The target is a VOC family protein from Pseudomonadota.

Target sequence: MLAYVTVGTNDLERARGFYRELFALIGVRETFERYDGRYVGFGTEEGVWRFGVAEPYEGGEAHPGSGIMAAIEASDPAQAKALYDKAIELGAICDGPPGPRLKGAVTCAYVRDLDGNKLNFFCHGSEG

Starting minibinder sequence: MEERLKKVFLEFAKEEFDKNGEYVVSVFPLREGKYRAYLVEIIRVSDGDVALMLMSAENAEKILKAVEAQ

Predicted complex (target, then binder):
């Protein structure tokens, strides 16, 4: 099955808890697990995932992108803000509050997760 | 579609990251049954930093139309 982005963590249970609660807002749940629980995938269909969370192992089992930004699509600007607000509540750090981009063609909000991975919550359109 | 998305997301990268930066934008169409999407990959040449944006084909079309109406 396809995985489009994987972020890394040194504390898998903390990271999967963050993403479990965050993704619950958009109906995304844990759908995949491998390597004795050291890789967890999130999606909408069992065995299919688009977002992975992994602990690195000595010997190259980790799949973090150094300097990677992972974008999570929201349905509208209100949902992008809700994802941003939830991420902050869960301990993420603001890296750019919700706002319009491309003259209102998109809305973006940015956080850094508990491991410093950059996330973008985005959707088409804006509230303006 | 892919070339139009590349142009839009090159502009996005310069607005959001480094105005003077050089970027390589790649667009990959994806299909899973009835669902159609695009994976947009933006790589900053100077350091290899990557942004990955997965969007439904419907939302990609809305973004293109909004940019083109400007």
């Amino acid at each position: 099955m396809l995985a489009y982005v994987t972020v890394g963590t040194n504390d898998l249970e903390r990271a999967r808890g963050f993403y479990r609660e965050l993704f619950a807002l958009i109906g995304v749940r844990e759908t995949f697990e491998r390597y004795d629980g050291r890789y967890v995938g999130f999606g909408t269909e069992e065995g299919v995932w688009r977002f992975g969370v992994a602990e690195p192992y000595e010997g190259g089992e980790a799949h973090p992108g150094s300097g990677i930004m992972a974008a999570i699509e929201a349905s509208d600007p209100a949902q992008a803000k809700a994802l941003y607000d939830k991420a902050i509540e869960l301990g993420a750090i603001c890296d750019g509050p919700p706002g319009p981009r491309l003259k209102g063609a998109v809305t973006c909000a940015y956080v850094r997760d508990l491991d410093g991975n950059k996330l973008n919550f985005f959707c088409h359109g804006s509230e303006g | 579609m892919e070339e139009r998305l590349k142009k839009v997301f090159l502009e996005f990268a310069k607005e959001e990251f480094d105005k003077n930066g050089e970027y390589v934008v790649s667009v990959f169409p994806l299909r899973e049954g009835k669902y159609r999407a695009y994976l947009v990959e933006i790589i900053r040449v100077s350091d290899g930093d990557v942004a990955l944006m997965l969007m439904s084909a419907e939302n990609a079309e809305k973004i293109l139309k909004a940019v083109e109406a400007q």

Nothing here is measured in a lab: every structure and every outcome is a computed prediction.

Round 1 tries A51S+S56D, and predicted binding is worse than that of the starting design. Both positions lie on the binder's third strand, where A51 rests against target M69 and the backbone of S56 hydrogen-bonds to target E73. The variant cannot be placed reliably on the target, so its contacts are unknown. Serine may suit the greasy methionine poorly, or aspartate may repel the glutamate.

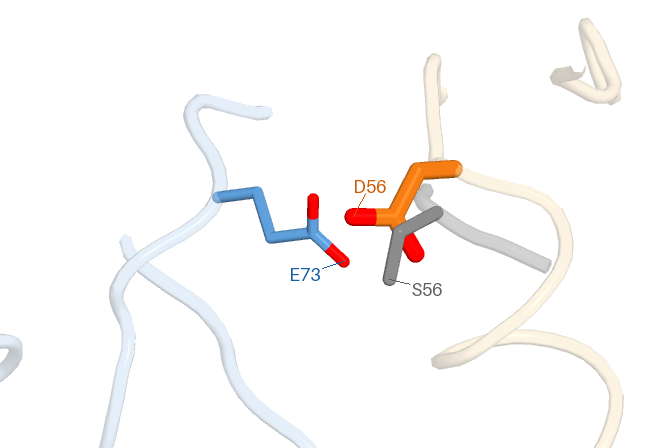
S56D beside target E73, with the old side chain in gray, the new one in orange and the target in blue. The close-ups each come from a single predicted structure, whose polar contacts are dashed; the text goes by what most predictions agree on, which may be fewer bonds.

Round 2 tries E15D+E16Q+A51I+L52S, in sum a predicted setback. On the binder's first helix, E15 contacts target R101 and L102, while E16 forms a salt bridge with target R101 and a hydrogen bond with target Y110. On the third strand, A51 and L52 lean on target M69 and V5, respectively. No trustworthy arrangement emerges for the variant. Lost charge, crowding and lost hydrophobic contact are all possible causes, and the starting design stays.

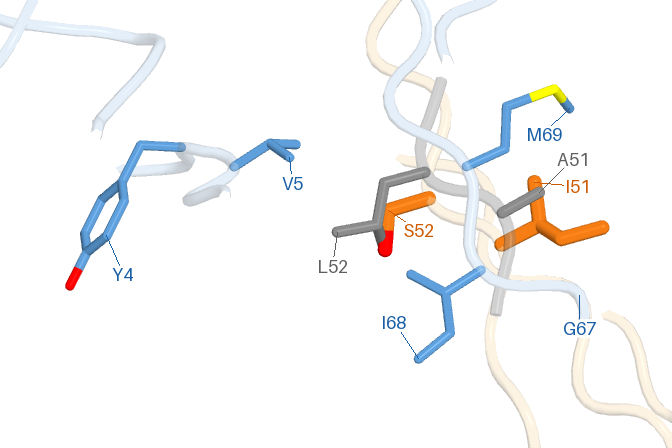
L52S and A51I with target Y4, V5, G67, I68 and M69.

In round 3, M53I+S56R is computed to leave binding about unaltered. On the third strand, isoleucine keeps the methionine's contacts with target A71 and F122 and adds target M69. Binder R56 makes the same backbone hydrogen bond to target E73 as serine does. The wider contact brings no evident benefit, and the pair is set aside.

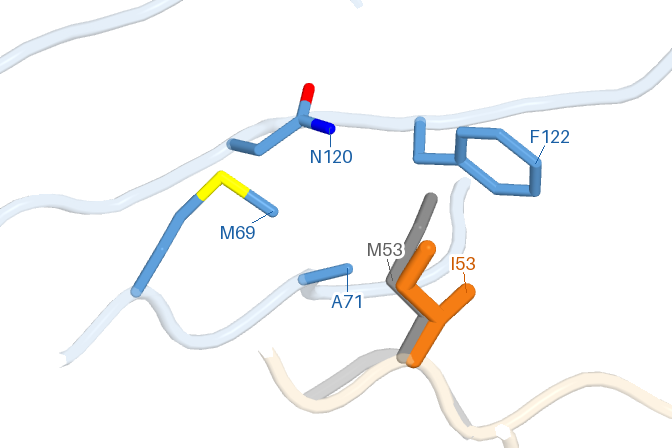
M53I among target M69, A71, N120 and F122.

Round 4 tries M53F+S56R, and one would expect this variant to bind more tightly than the best design so far. Binder F53 touches target M69, A71 and F122, just as isoleucine does, and R56 again keeps the backbone bond. Since the previous round also includes S56R, the difference between them points to phenylalanine. Its broad ring probably fills this hydrophobic patch better, next to the target's own aromatic F122. Both mutations carry forward.

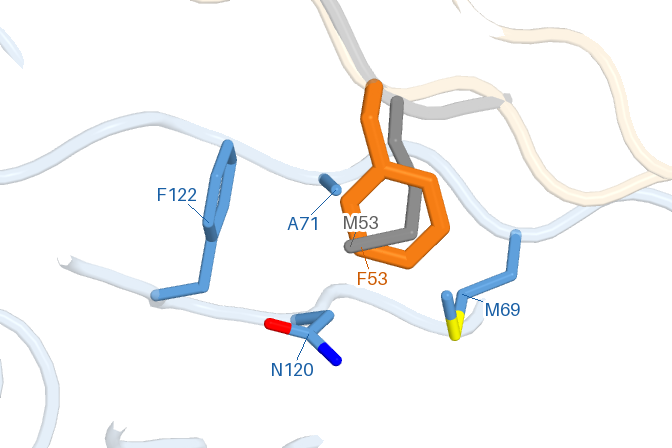
M53F among target M69, A71, N120 and F122.

With E16S+R31E in round 5, the prediction is that the binder may well hold the target less avidly. Serine only grazes target R101 and Y110, losing the glutamate's salt bridge and hydrogen bond. On the first strand, binder position 31 goes from brushing target R50 to having no lasting contact. The lost acid at 16 seems the likelier cause, though it is not tested alone. Neither mutation is kept.

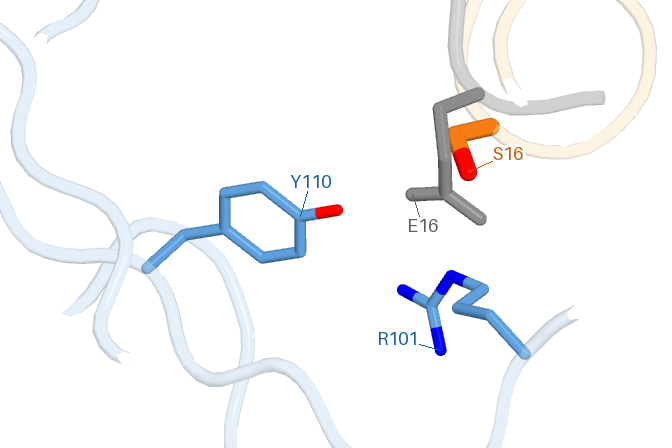
E16S with target R101 and Y110.

Round 6 tries E15D+E16D+A51M+F53Y, and the modelled complex is likely far looser than with the best design so far. The mutations shorten both helix acids near target R101 and L102, and enlarge both strand residues lying against target M69. The variant has no dependable placement from which to read contacts. Methionine may crowd the strand, or tyrosine may bury a hydroxyl without a partner, but no single mutation can be blamed. All are dropped.

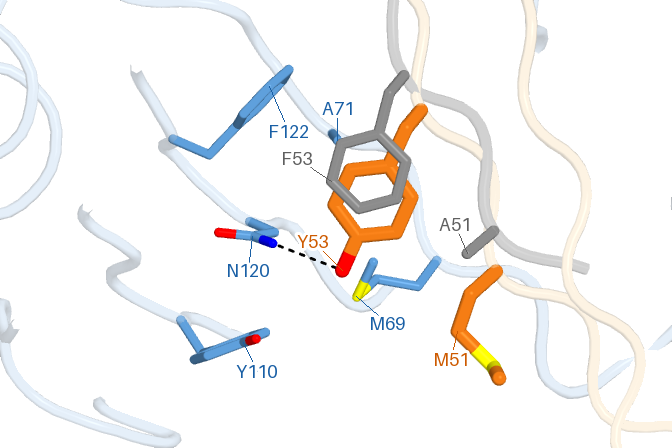
F53Y and A51M with target M69, A71, Y110, N120 and F122.

After S26E+D49F in round 7, predicted binding is on par with that of the best design so far. Binder position 26, on the first strand, makes no persistent contact in either form. On the third strand, D49 touches only target G67, whereas phenylalanine also reaches target I68 and M69. The ring looks suited to these nonpolar neighbors, yet the pair gains nothing and is not adopted.

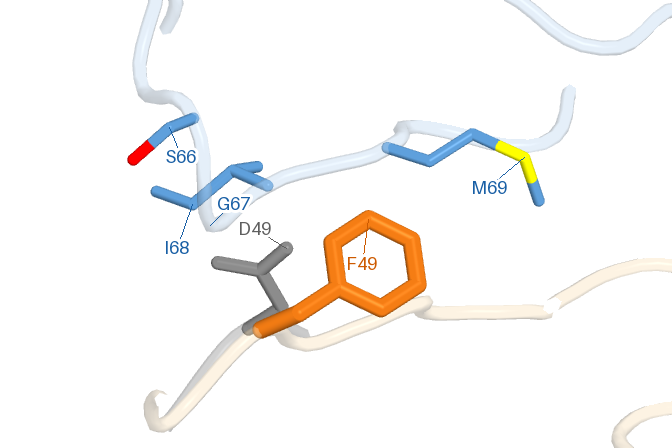
D49F alongside target S66, G67, I68 and M69.

Round 8 tries D49F+V50T, which amounts to a predicted improvement. Binder F49 now lies against target S66 and M69. T50 retains the valine's backbone hydrogen bonds to target G67 and M69, which help pair the binder's third strand with a target strand. Threonine is branched like valine and suits a strand, while adding a hydroxyl. The contrast with round 7 could mean that V50T helps, or that S26E masks a benefit of the ring. D49F and V50T both carry forward.

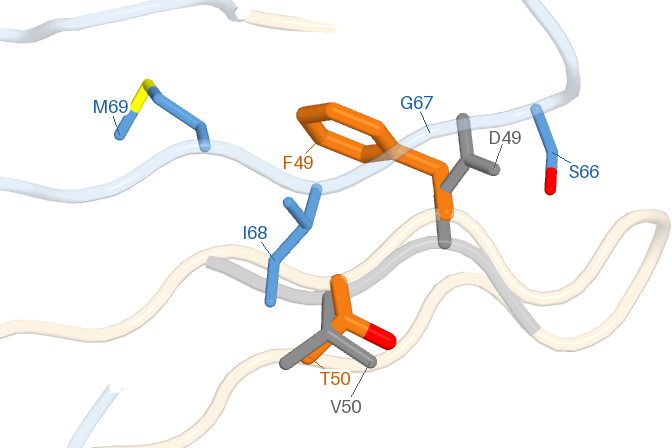
V50T and D49F alongside target S66, G67, I68 and M69.

In round 9, V45K is computed to give tighter binding. This binder loop position has no stable contact with the target as valine or as lysine, and elsewhere binder L30 loses its contact with target M1. The contacts do not explain the gain, although lysine generally suits a loop facing water. K45 is kept.

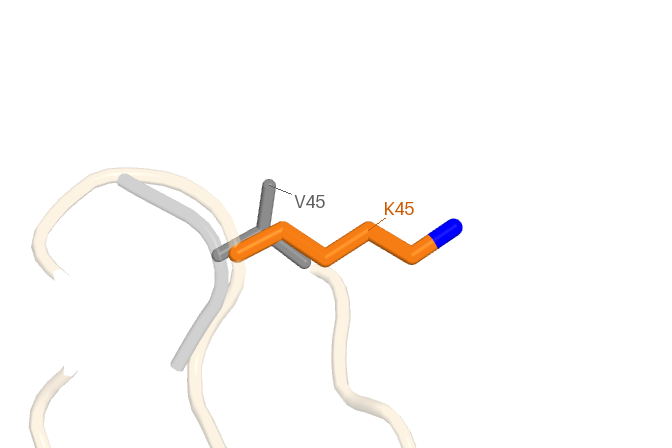
V45K, with no target residue near enough to draw.

Round 10 tries I43V+L64V, a variant expected to bind about as tightly as the best design so far. The mutations trim hydrophobic side chains on the binder's second strand and second helix. Neither position engages the target before or after, which fits the neutral result, and the design stays unchanged.

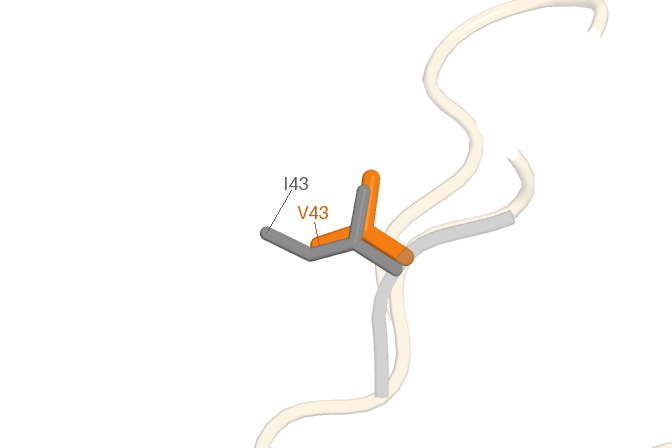
I43V, with no target residue close enough to show.

With E41S in round 11, the modelled binder may well bind much as before. Neither glutamate nor serine holds a contact with the target from this spot on the second strand, so the charge appears dispensable. The binder retains E41.

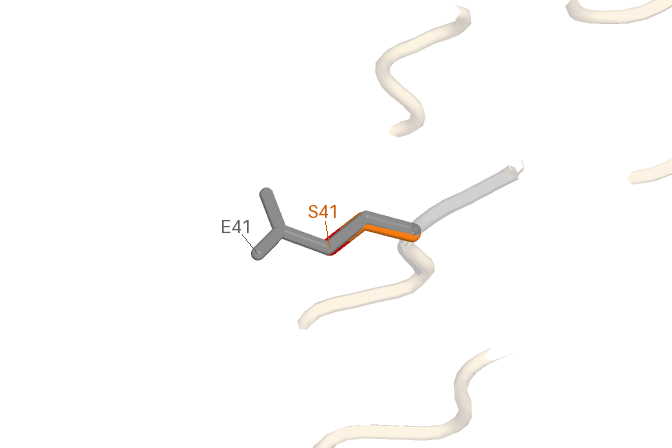
E41S, with no target residue within drawing range.

Round 12 tries N59T, and the predicted complex is likely looser than with the best design so far. On the binder's second helix, asparagine hydrogen-bonds to target E73. Threonine preserves that bond and also presses against the same residue, so the contacts do not account for the decline. The mutation is not taken up in this round.

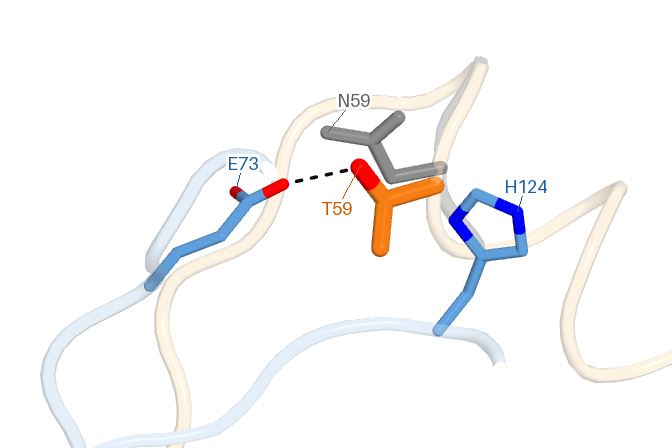
N59T near target E73 and H124.

After F49V in round 13, predicted binding is worse than that of the best design so far. In that design, binder F49 lies against target G67 and M69, but valine reaches only the glycine. This single change suggests that hydrophobic character is not enough here, and that the side chain needs the reach to cover the methionine. F49 stays.

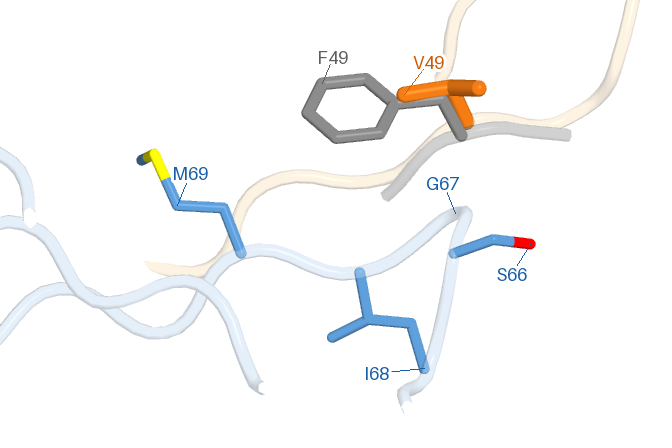
F49V alongside target S66, G67, I68 and M69.

Round 14 tries F12L+E16D+N59T+A66L, and the computed verdict is an improvement. On the first helix, L12 keeps target L102 and C108 as neighbors while trading target V106 for R101. Binder D16 preserves the salt bridge to target R101 and the hydrogen bond to target Y110, and now also rests against that tyrosine, as does binder F17. On the second helix, T59 still bonds to target E73, and L66 extends beyond the alanine's contact with target A105 to reach target H124.

Both helices may be settling into a closer fit, but the credit cannot be divided. N59T is unfavorable alone, so the other mutations either outweigh it or change its effect. All four carry forward.

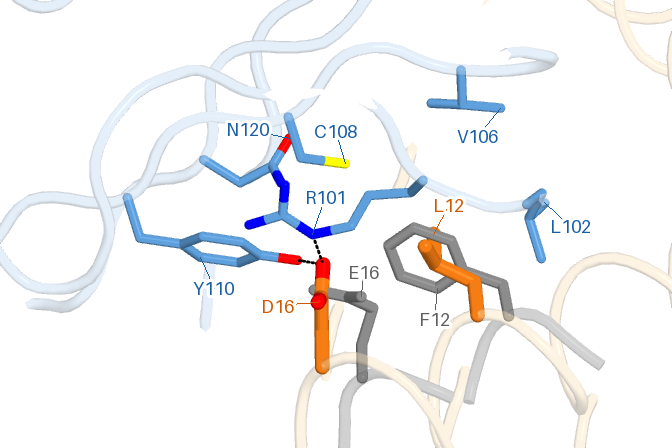
F12L and E16D with target R101, L102, V106, C108 and Y110.

In round 15, the computation for E15G gives weaker binding. Binder E15 lies along target R101 and hydrogen-bonds to the backbone of target L102, and glycine does neither. Those losses plausibly explain the result, and glycine's flexibility may also destabilize the first helix. E15 is retained.

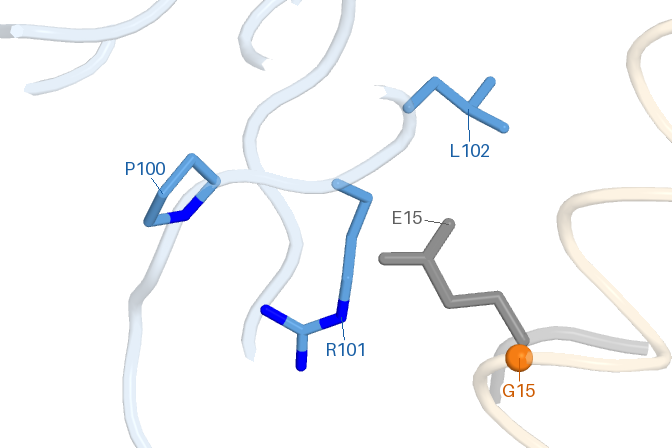
E15G near target P100, R101 and L102.

Round 16 tries E11V+D16E, which one would expect to bind more weakly than the best design so far. On the first helix, V11 makes fuller contact with target L102, which E11 only skims. Binder E16 keeps the aspartate's interactions, but binder L12 loses target C108 and binder F17 loses target Y110. The longer acid may nudge the helix out of position, although valine could also be responsible. Both are discarded.

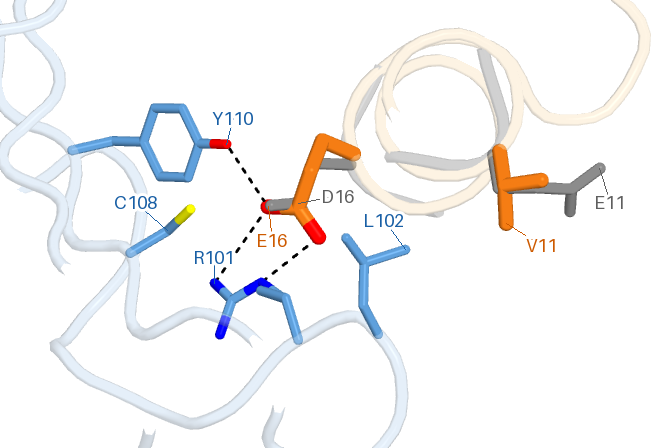
D16E and E11V with target R101, L102, C108 and Y110.

With D16W+L52W in round 17, the binder is predicted to hold the target far less avidly. Tryptophan at 16 removes the charge that pairs with target R101. Binder L52 nestles against target Y4, V5 and I68 while its backbone bonds to target M69 and A71, so a bulky ring there could disrupt the strand pairing. These remain inferences, because the variant finds no convincing position on the target. Neither mutation is kept.

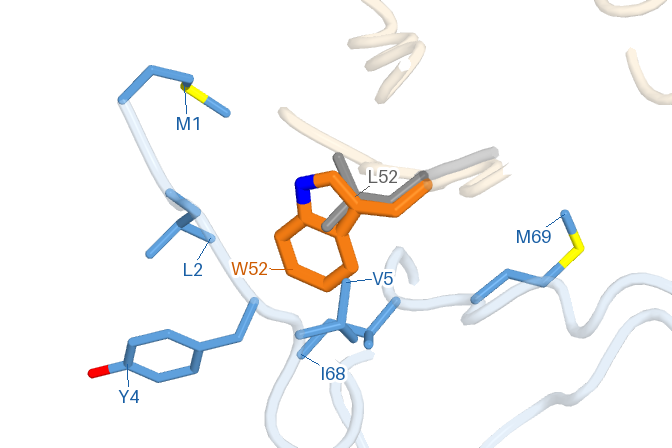
L52W among target M1, L2, Y4, V5, I68 and M69.

The best design overall comes from round 14 and carries F12L+E16D+V45K+D49F+V50T+M53F+S56R+N59T+A66L. It is predicted to bind far better than the starting design, and its interface is modelled with confidence.

Final sequence: MEERLKKVFLELAKEDFDKNGEYVVSVFPLREGKYRAYLVEIIRKSDGFTALFLMRAETAEKILKLVEAQ

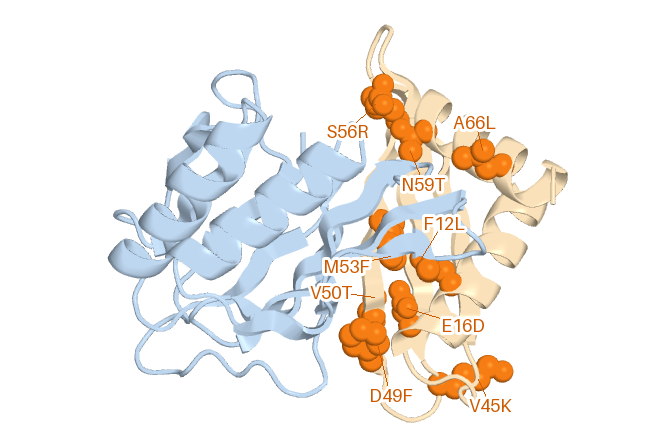
The whole final complex, with the target in pale blue, the binder in pale orange and side chains that differ from the start as orange spheres.

Against this target, the predictions favor a binder strand that pairs through the backbones of positions 50 and 52 with target G67, M69 and A71, and covers the nearby hydrophobic surface. The clearest side-chain preferences are for phenylalanine, over isoleucine at binder position 53 and over valine at 49, with both rings touching target M69. Threonine fits at 50. A small alanine at 51 and leucine at 52 are the safest choices, though their replacements are tested only in combination. Arginine at 56 complements target E73, forming a salt bridge in the final model.

On the first helix, the predictions favor glutamate at 15 and an acid at 16 to engage target R101, the backbone of target L102, and target Y110. The best combination joins aspartate at 16 with leucine at 12 and, on the second helix, leucine at 66 against target A105 and H124. Threonine at 59 belongs to that combination but is no gain alone, whereas lysine at 45 helps without any steady target contact.

The predictions argue against stripping the helix of its acids at 15 and 16 or shrinking the ring at 49. More tentatively, they disfavor polar or bulkier replacements at binder positions 51 and 52, tyrosine at 53, and an acid at 56 beside target E73.